# Fitting a two-helix minibinder to a Cupriavidus competence protein

How does a small protein grip a surface that is both greasy and positively charged? On this competence protein from Cupriavidus, the site joins a helix rich in alanine, lysine and arginine to strands and loops that mix hydrophobic and basic side chains. A binder has to cover nonpolar surface while accommodating the charges beside it.

All structures and mutation effects here come from computer prediction, not from measurement.

Target sequence: MSSLPRRPDPFVDHLLELMAPLAARIGPIAAKRMFGGHGLFYDGLMFGLISDGRCYLKADAVTLPRFEAQGCEPFRYRSSGKEVALRHYLSLPAQCLESPGEMEPWARAAVEATLRLANAVPAKRRPAAKNAAKNAAKKAATTAVARRRNANT

Starting binder, 63 residues: SNDDEEKKKIKKMLKGLMKLIKKMLERSKKMFKNGEISEKTYKKLKEEYEDLYEILMEAYYAQ

Each round mutates the baseline, the best design so far, and is judged against it. Mutations always refer to the binder.

## Helix 2 and the target's strands

Round 1. What do p.Tyr42Phe and p.Tyr61Ala, at opposite ends of helix 2, do together?

Result: Predicted affinity is far lower, and the baseline stays. Binder Tyr42 has no steady target contact, whereas Tyr61 rests on target Met34 and hydrogen-bonds to the backbone of Phe35. The variant cannot be placed reliably, and this pair alone cannot show which mutation matters.

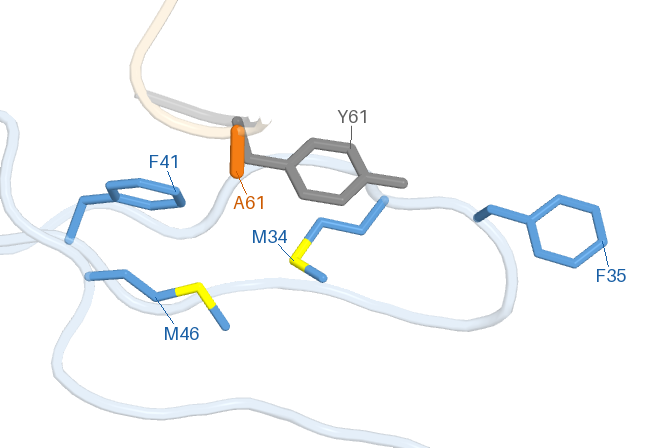
p.Tyr61Ala is overlaid on the earlier pose near target Met34 and Phe35, with the old side chain gray, the new one orange and target residues blue. Here and below, any dashes link polar atoms that lie close in one sampled model; the text follows the consensus of the predictions, so the two can differ.

Round 2. What about p.Tyr61Ala alone?

Result: Computed binding again drops steeply, with no dependable pose, so this mutation suffices without p.Tyr42Phe. The starting design may rely on those contacts with target Met34 and Phe35, though that need not hold in other sequence contexts.

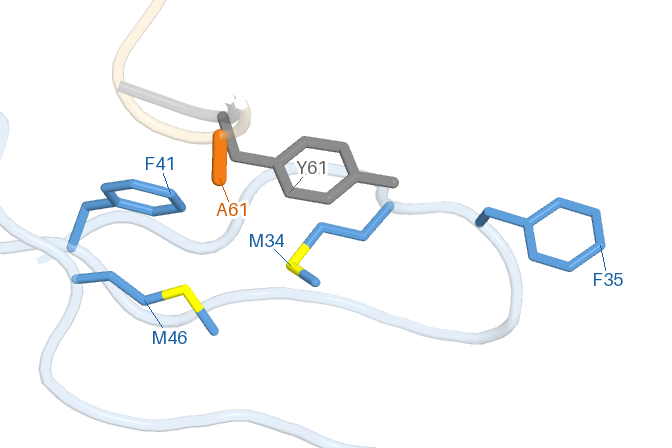
p.Tyr61Ala is overlaid on the earlier pose beside target Met34, Phe35, Phe41 and Met46.

Round 3. How does the binder fare with p.Glu26Lys in helix 1 and p.Asp51Glu in helix 2?

Result: The pair is predicted to destabilize the complex greatly and is dropped. Binder Glu26 grazes target Lys82, and Asp51 forms a salt bridge with target Arg87. A new lysine could repel the former and a longer acid could misalign with the latter, but no trustworthy pose settles it.

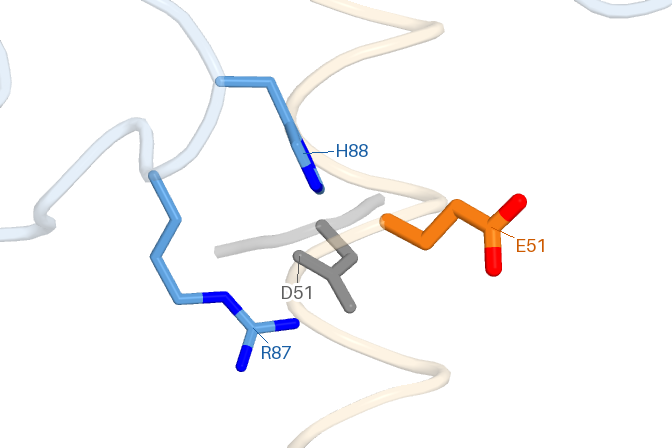
p.Asp51Glu is shown with target Arg87 and His88.

Round 4. What follows from p.Lys22Leu in helix 1 with p.Met57Phe in helix 2?

Result: Predicted affinity is higher, and both enter the baseline. Binder Lys22 only brushes target Tyr77 and Val84, while Leu22 settles on Val84. Binder Met57 contacts target Met46, and Phe57 extends this to Leu49, Tyr77 and Leu86. The binder shifts, and its Tyr53 gains a hydrogen bond to target Tyr77. Fuller hydrophobic burial is a likely explanation, with the credit shared.

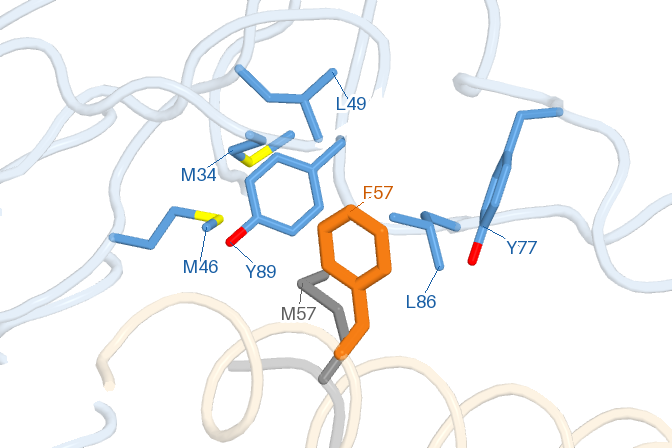
p.Met57Phe is shown among target Met46, Leu49, Tyr77 and Leu86.

## Around the target's lysines and arginines

Round 5. What does p.Ile10Tyr do in helix 1?

Result: Computed binding is about level, so the baseline stands. Binder Ile10 lies against target Lys130, but the tyrosine finds no lasting partner. The pose moves, and binder Leu14 and Leu17 lose contacts with target alanines. The contacts do not explain why this costs so little.

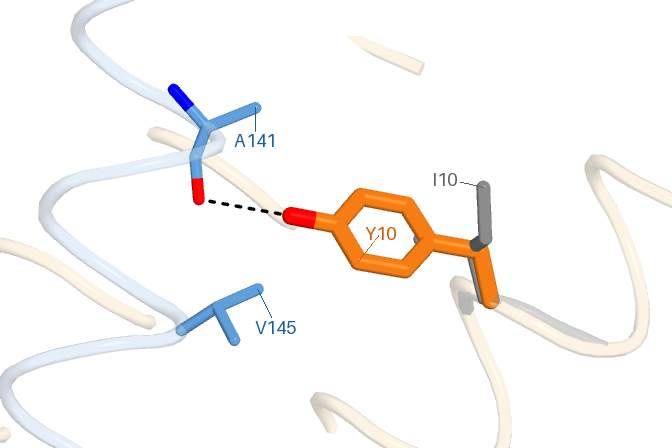
p.Ile10Tyr is shown with target Ala141 and Val145, the old binder overlaid on the new pose.

Round 6. How do p.Glu48Asp and p.Glu58Lys in helix 2 affect the complex?

Result: They are predicted to destabilize it severely and are discarded. Binder Glu48 has no steady contact in this baseline. Binder Glu58 pairs with target Lys58 and both packs against and hydrogen-bonds to target Tyr89. Lysine facing lysine is a plausible problem, but it is not tested alone and the variant's placement is uncertain.

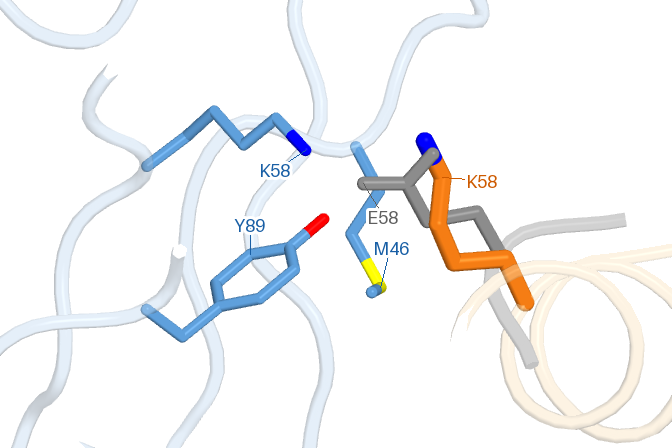
p.Glu58Lys is shown with target Met46, Lys58 and Tyr89.

Round 7. And p.Glu47Asp with p.Phe57Lys, also in helix 2?

Result: Predicted affinity is much lower, leaving the baseline unchanged. Binder Glu47 contacts target Arg87, including through a backbone hydrogen bond, and Phe57 covers the hydrophobic patch around target Met46. Burying a charge there would probably be costly, although the shorter acid may also contribute. No reliable pose emerges.

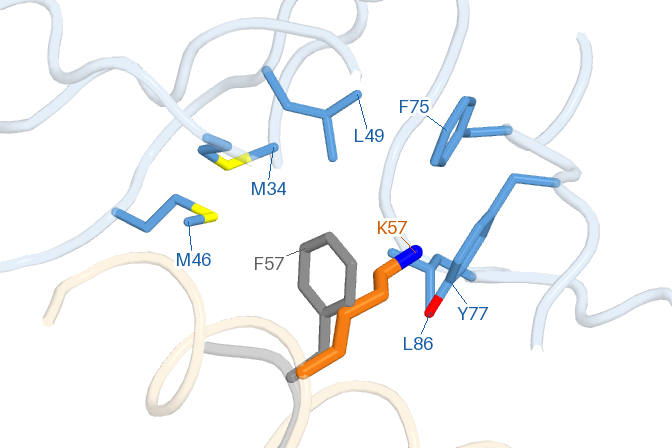
p.Phe57Lys is overlaid on the earlier pose among target Met46, Leu49, Tyr77 and Leu86.

## The binder's ends and the middle of helix 2

Round 8. What happens with p.Tyr61Gly and p.Gln63Leu near the C-terminus?

Result: Computed binding goes up, and this becomes the baseline. Binder residue 61 trades packing on target Met34 for a backbone hydrogen bond to target Lys32. In the terminal loop, Gln63 hydrogen-bonds to the backbone of target Ala129, whereas Leu63 lies across Ala129, Lys130 and Ala133. Binder Asp3 and Glu6 gain salt bridges to target Lys130 and Lys134, respectively.

The ring at 61 is therefore dispensable here, despite round 2. Glycine's flexibility, the new leucine or the earlier Phe57 could each help account for the difference.

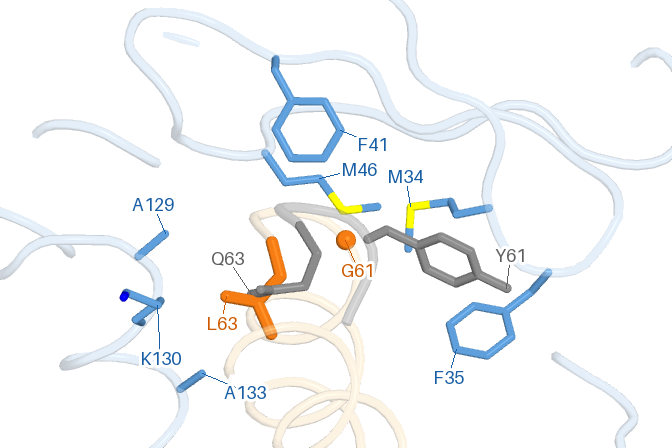
p.Tyr61Gly and p.Gln63Leu are shown with target Met34, Phe35, Ala129, Lys130 and Ala133.

Round 9. What is the effect of p.Ile10Gln in helix 1 plus p.Tyr53Leu in helix 2?

Result: Predicted affinity is lower, and neither is kept. Binder residue 10 exchanges packing on target Lys130 and Lys134 for a hydrogen bond to the Lys130 backbone. Binder Leu53 touches target Tyr77, Val84 and Leu86, as the tyrosine does. Binder Asp3 and Glu6 lose their salt bridges to target Lys130, so either a looser N-terminus or the missing ring could be responsible.

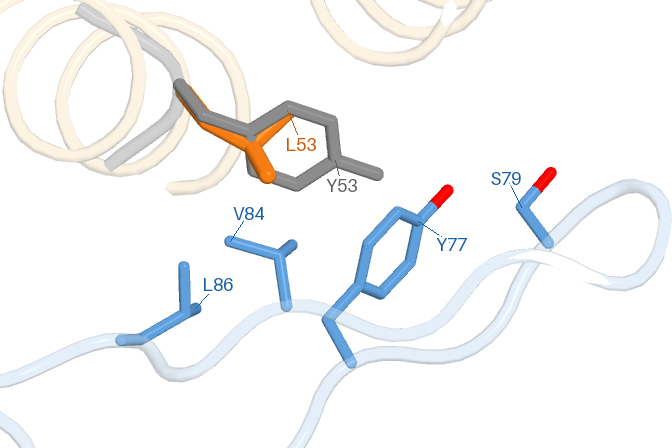
p.Tyr53Leu is shown with target Tyr77, Val84 and Leu86.

Round 10. Where do p.Glu47Trp and p.Glu58Arg in helix 2 lead?

Result: Computed binding falls sharply, and the baseline holds. The mutations remove acids beside target Arg87 and Lys58, and no credible pose remains. Repulsion at binder position 58 would fit round 6 too, but both rounds carry a second mutation.

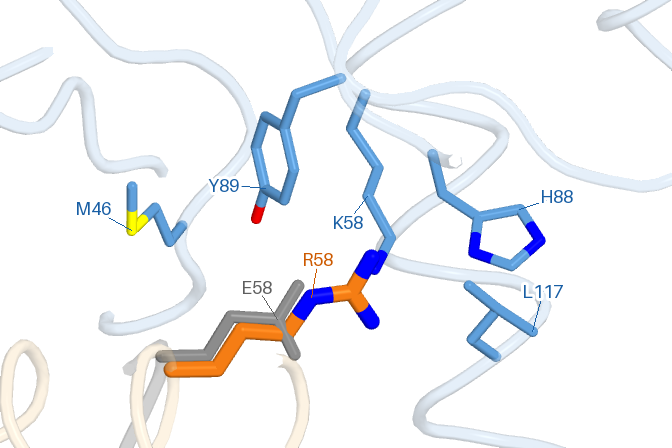
p.Glu58Arg is overlaid on the earlier pose near target Lys58, His88 and Tyr89.

Round 11. What does p.Asp3Ile do at the start of helix 1?

Result: It is predicted to destabilize the complex and is set aside. Binder Asp3 forms a salt bridge with target Lys130, while isoleucine makes no steady contact. Binder Leu63 also loses target Ala133. The charge pair probably helps secure this end of the interface.

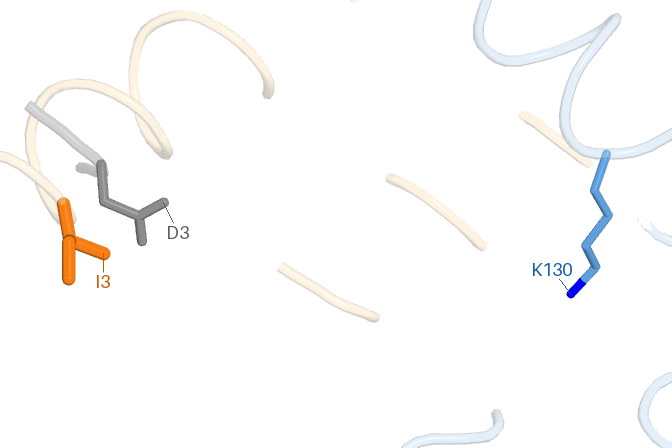
p.Asp3Ile is shown with target Lys130.

## The hydrophobic patch and the alanine-rich helix

Round 12. How does p.Tyr53Phe in helix 2 fare?

Result: It is predicted to stabilize the complex and joins the baseline. Both rings contact target Tyr77, Val84 and Leu86. Nearby, binder Glu47 gains a salt bridge to target Arg87, and Glu50 reaches target Val84, but both gains also appear in round 9. Phenylalanine may suit this nonpolar spot by keeping the ring while shedding a hydroxyl that is costly to bury.

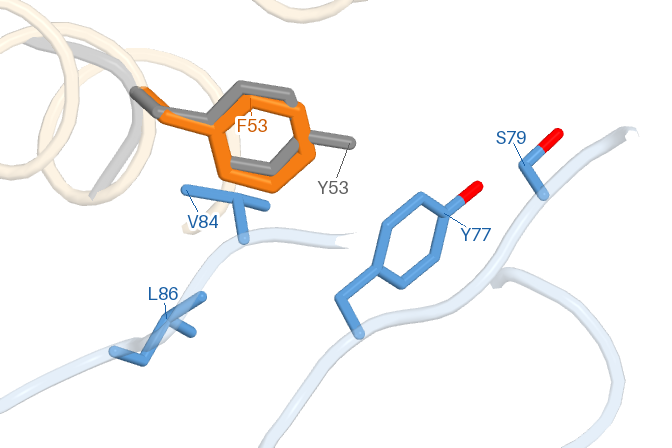
p.Tyr53Phe is shown with target Tyr77, Val84 and Leu86.

Round 13. What about p.Leu56Met, a turn further along?

Result: Predicted affinity is essentially unchanged, and leucine stays. Binder Leu56 touches target Ala136 and Ala140, while methionine keeps only Ala140. This shallow surface seems to accept either hydrophobic side chain.

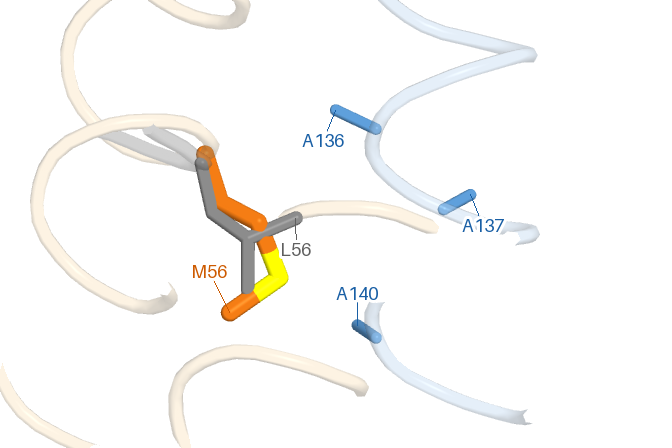
p.Leu56Met is shown with target Ala136, Ala137 and Ala140.

Round 14. What comes of p.Tyr49Leu and p.Leu52Ile in helix 2?

Result: Computed binding hardly moves, so the baseline remains. Binder residue 49 loses target Arg147, and residue 52 loses Lys139 but keeps Ala140 and Thr143. Binder Met24 picks up target Ala144, which may compensate.

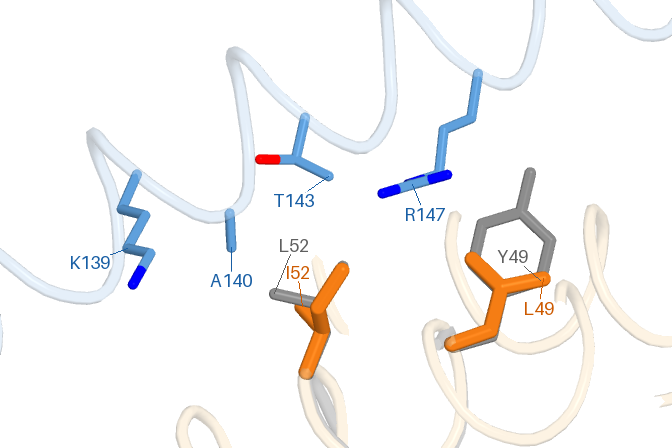
p.Tyr49Leu and p.Leu52Ile are shown with target Lys139, Ala140, Thr143 and Arg147.

Round 15. How do p.Glu6Phe and p.Met18Arg in helix 1 change things?

Result: Predicted affinity is far lower, and the pair is rejected. Binder Glu6 forms salt bridges with target Lys130 and Lys134, whereas phenylalanine only skims Lys130. Binder Arg18 contacts target Phe35, as methionine does. The lost charge pairing is a likely cause, though adding a cation near a basic target could also hurt.

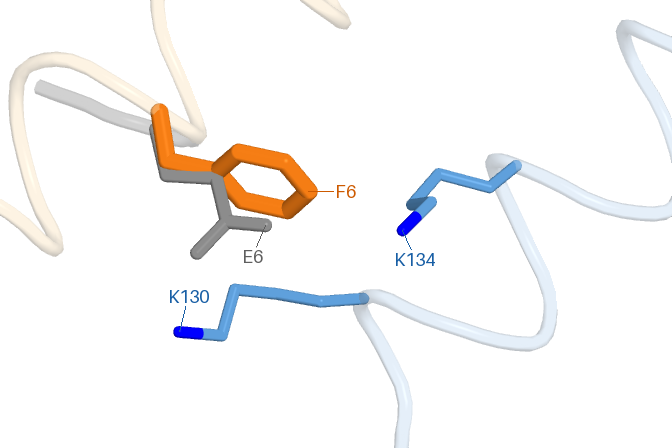
p.Glu6Phe is shown with target Lys130 and Lys134.

Round 16. What do p.Ser28Thr and p.Met31Ala do late in helix 1?

Result: They are predicted to be roughly neutral and are not retained. Binder residue 28 has no steady target contact in either form, and Ala31 gives up methionine's contact with target Ala151. That peripheral contact appears to contribute little.

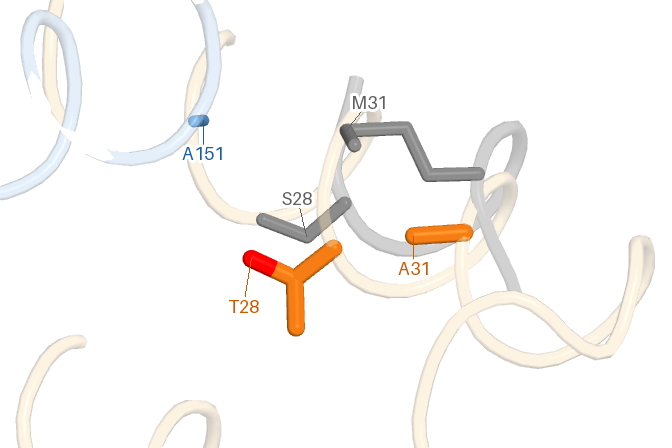
p.Ser28Thr and p.Met31Ala are shown with target Ala151.

Round 17. What is the effect of p.Ile55Tyr in helix 2?

Result: Computed binding stays about the same, as does the baseline. Either side chain rests on target Ala136. Binder Glu54 gains a hydrogen bond to the backbone of target Arg87 while Glu47 loses its salt bridge there, perhaps an even exchange.

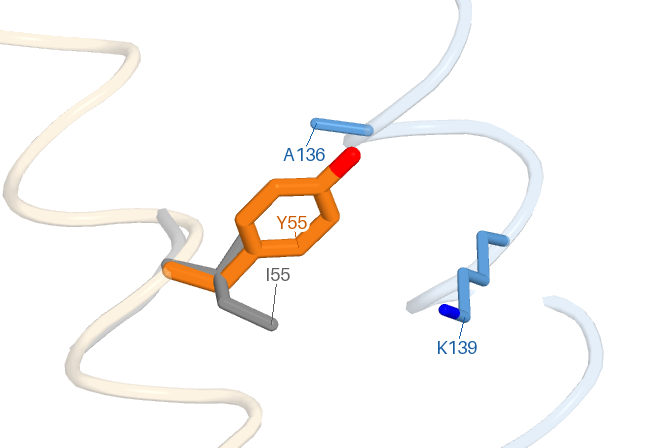
p.Ile55Tyr is shown with target Ala136 and Lys139.

## The whole interface

The best design is the round 12 baseline, carrying p.Lys22Leu, p.Tyr53Phe, p.Met57Phe, p.Tyr61Gly and p.Gln63Leu. Its predicted affinity is far higher than the starting binder's, and its interface is modelled with confidence.

Final binder: SNDDEEKKKIKKMLKGLMKLILKMLERSKKMFKNGEISEKTYKKLKEEYEDLFEILFEAYGAL

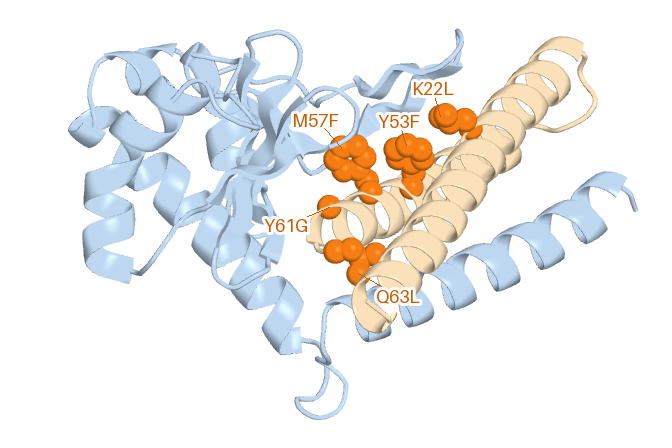
The final complex shows the target in pale blue, the binder in pale orange and the side chains changed from the start as orange spheres.

The predictions favor a hydrophobic center: binder Phe53 and Phe57 over target Met46, Leu49, Tyr77, Val84 and Leu86, with Leu22 alongside. They also favor binder Gly61 together with Leu63, reaching target Lys32 and the helix around Ala133. Of these five mutations, only p.Tyr53Phe is tested alone.

Around that center, the favored design sets acids against bases: binder Asp3 and Glu6 at target Lys130 and Lys134, Glu47 and Asp51 at Arg87, and Glu58 at Lys58. Binder positions 31, 49, 52, 55 and 56, facing the alanine-rich helix, tolerate the nonpolar or aromatic replacements tried.

The predictions argue against hydrophobic residues at binder positions 3 and 6, positive charge at 57 or 58, and alanine at 61 in the starting sequence. The warnings for positions 3 and 61 rest on single mutations, while the others are inferred from pairs.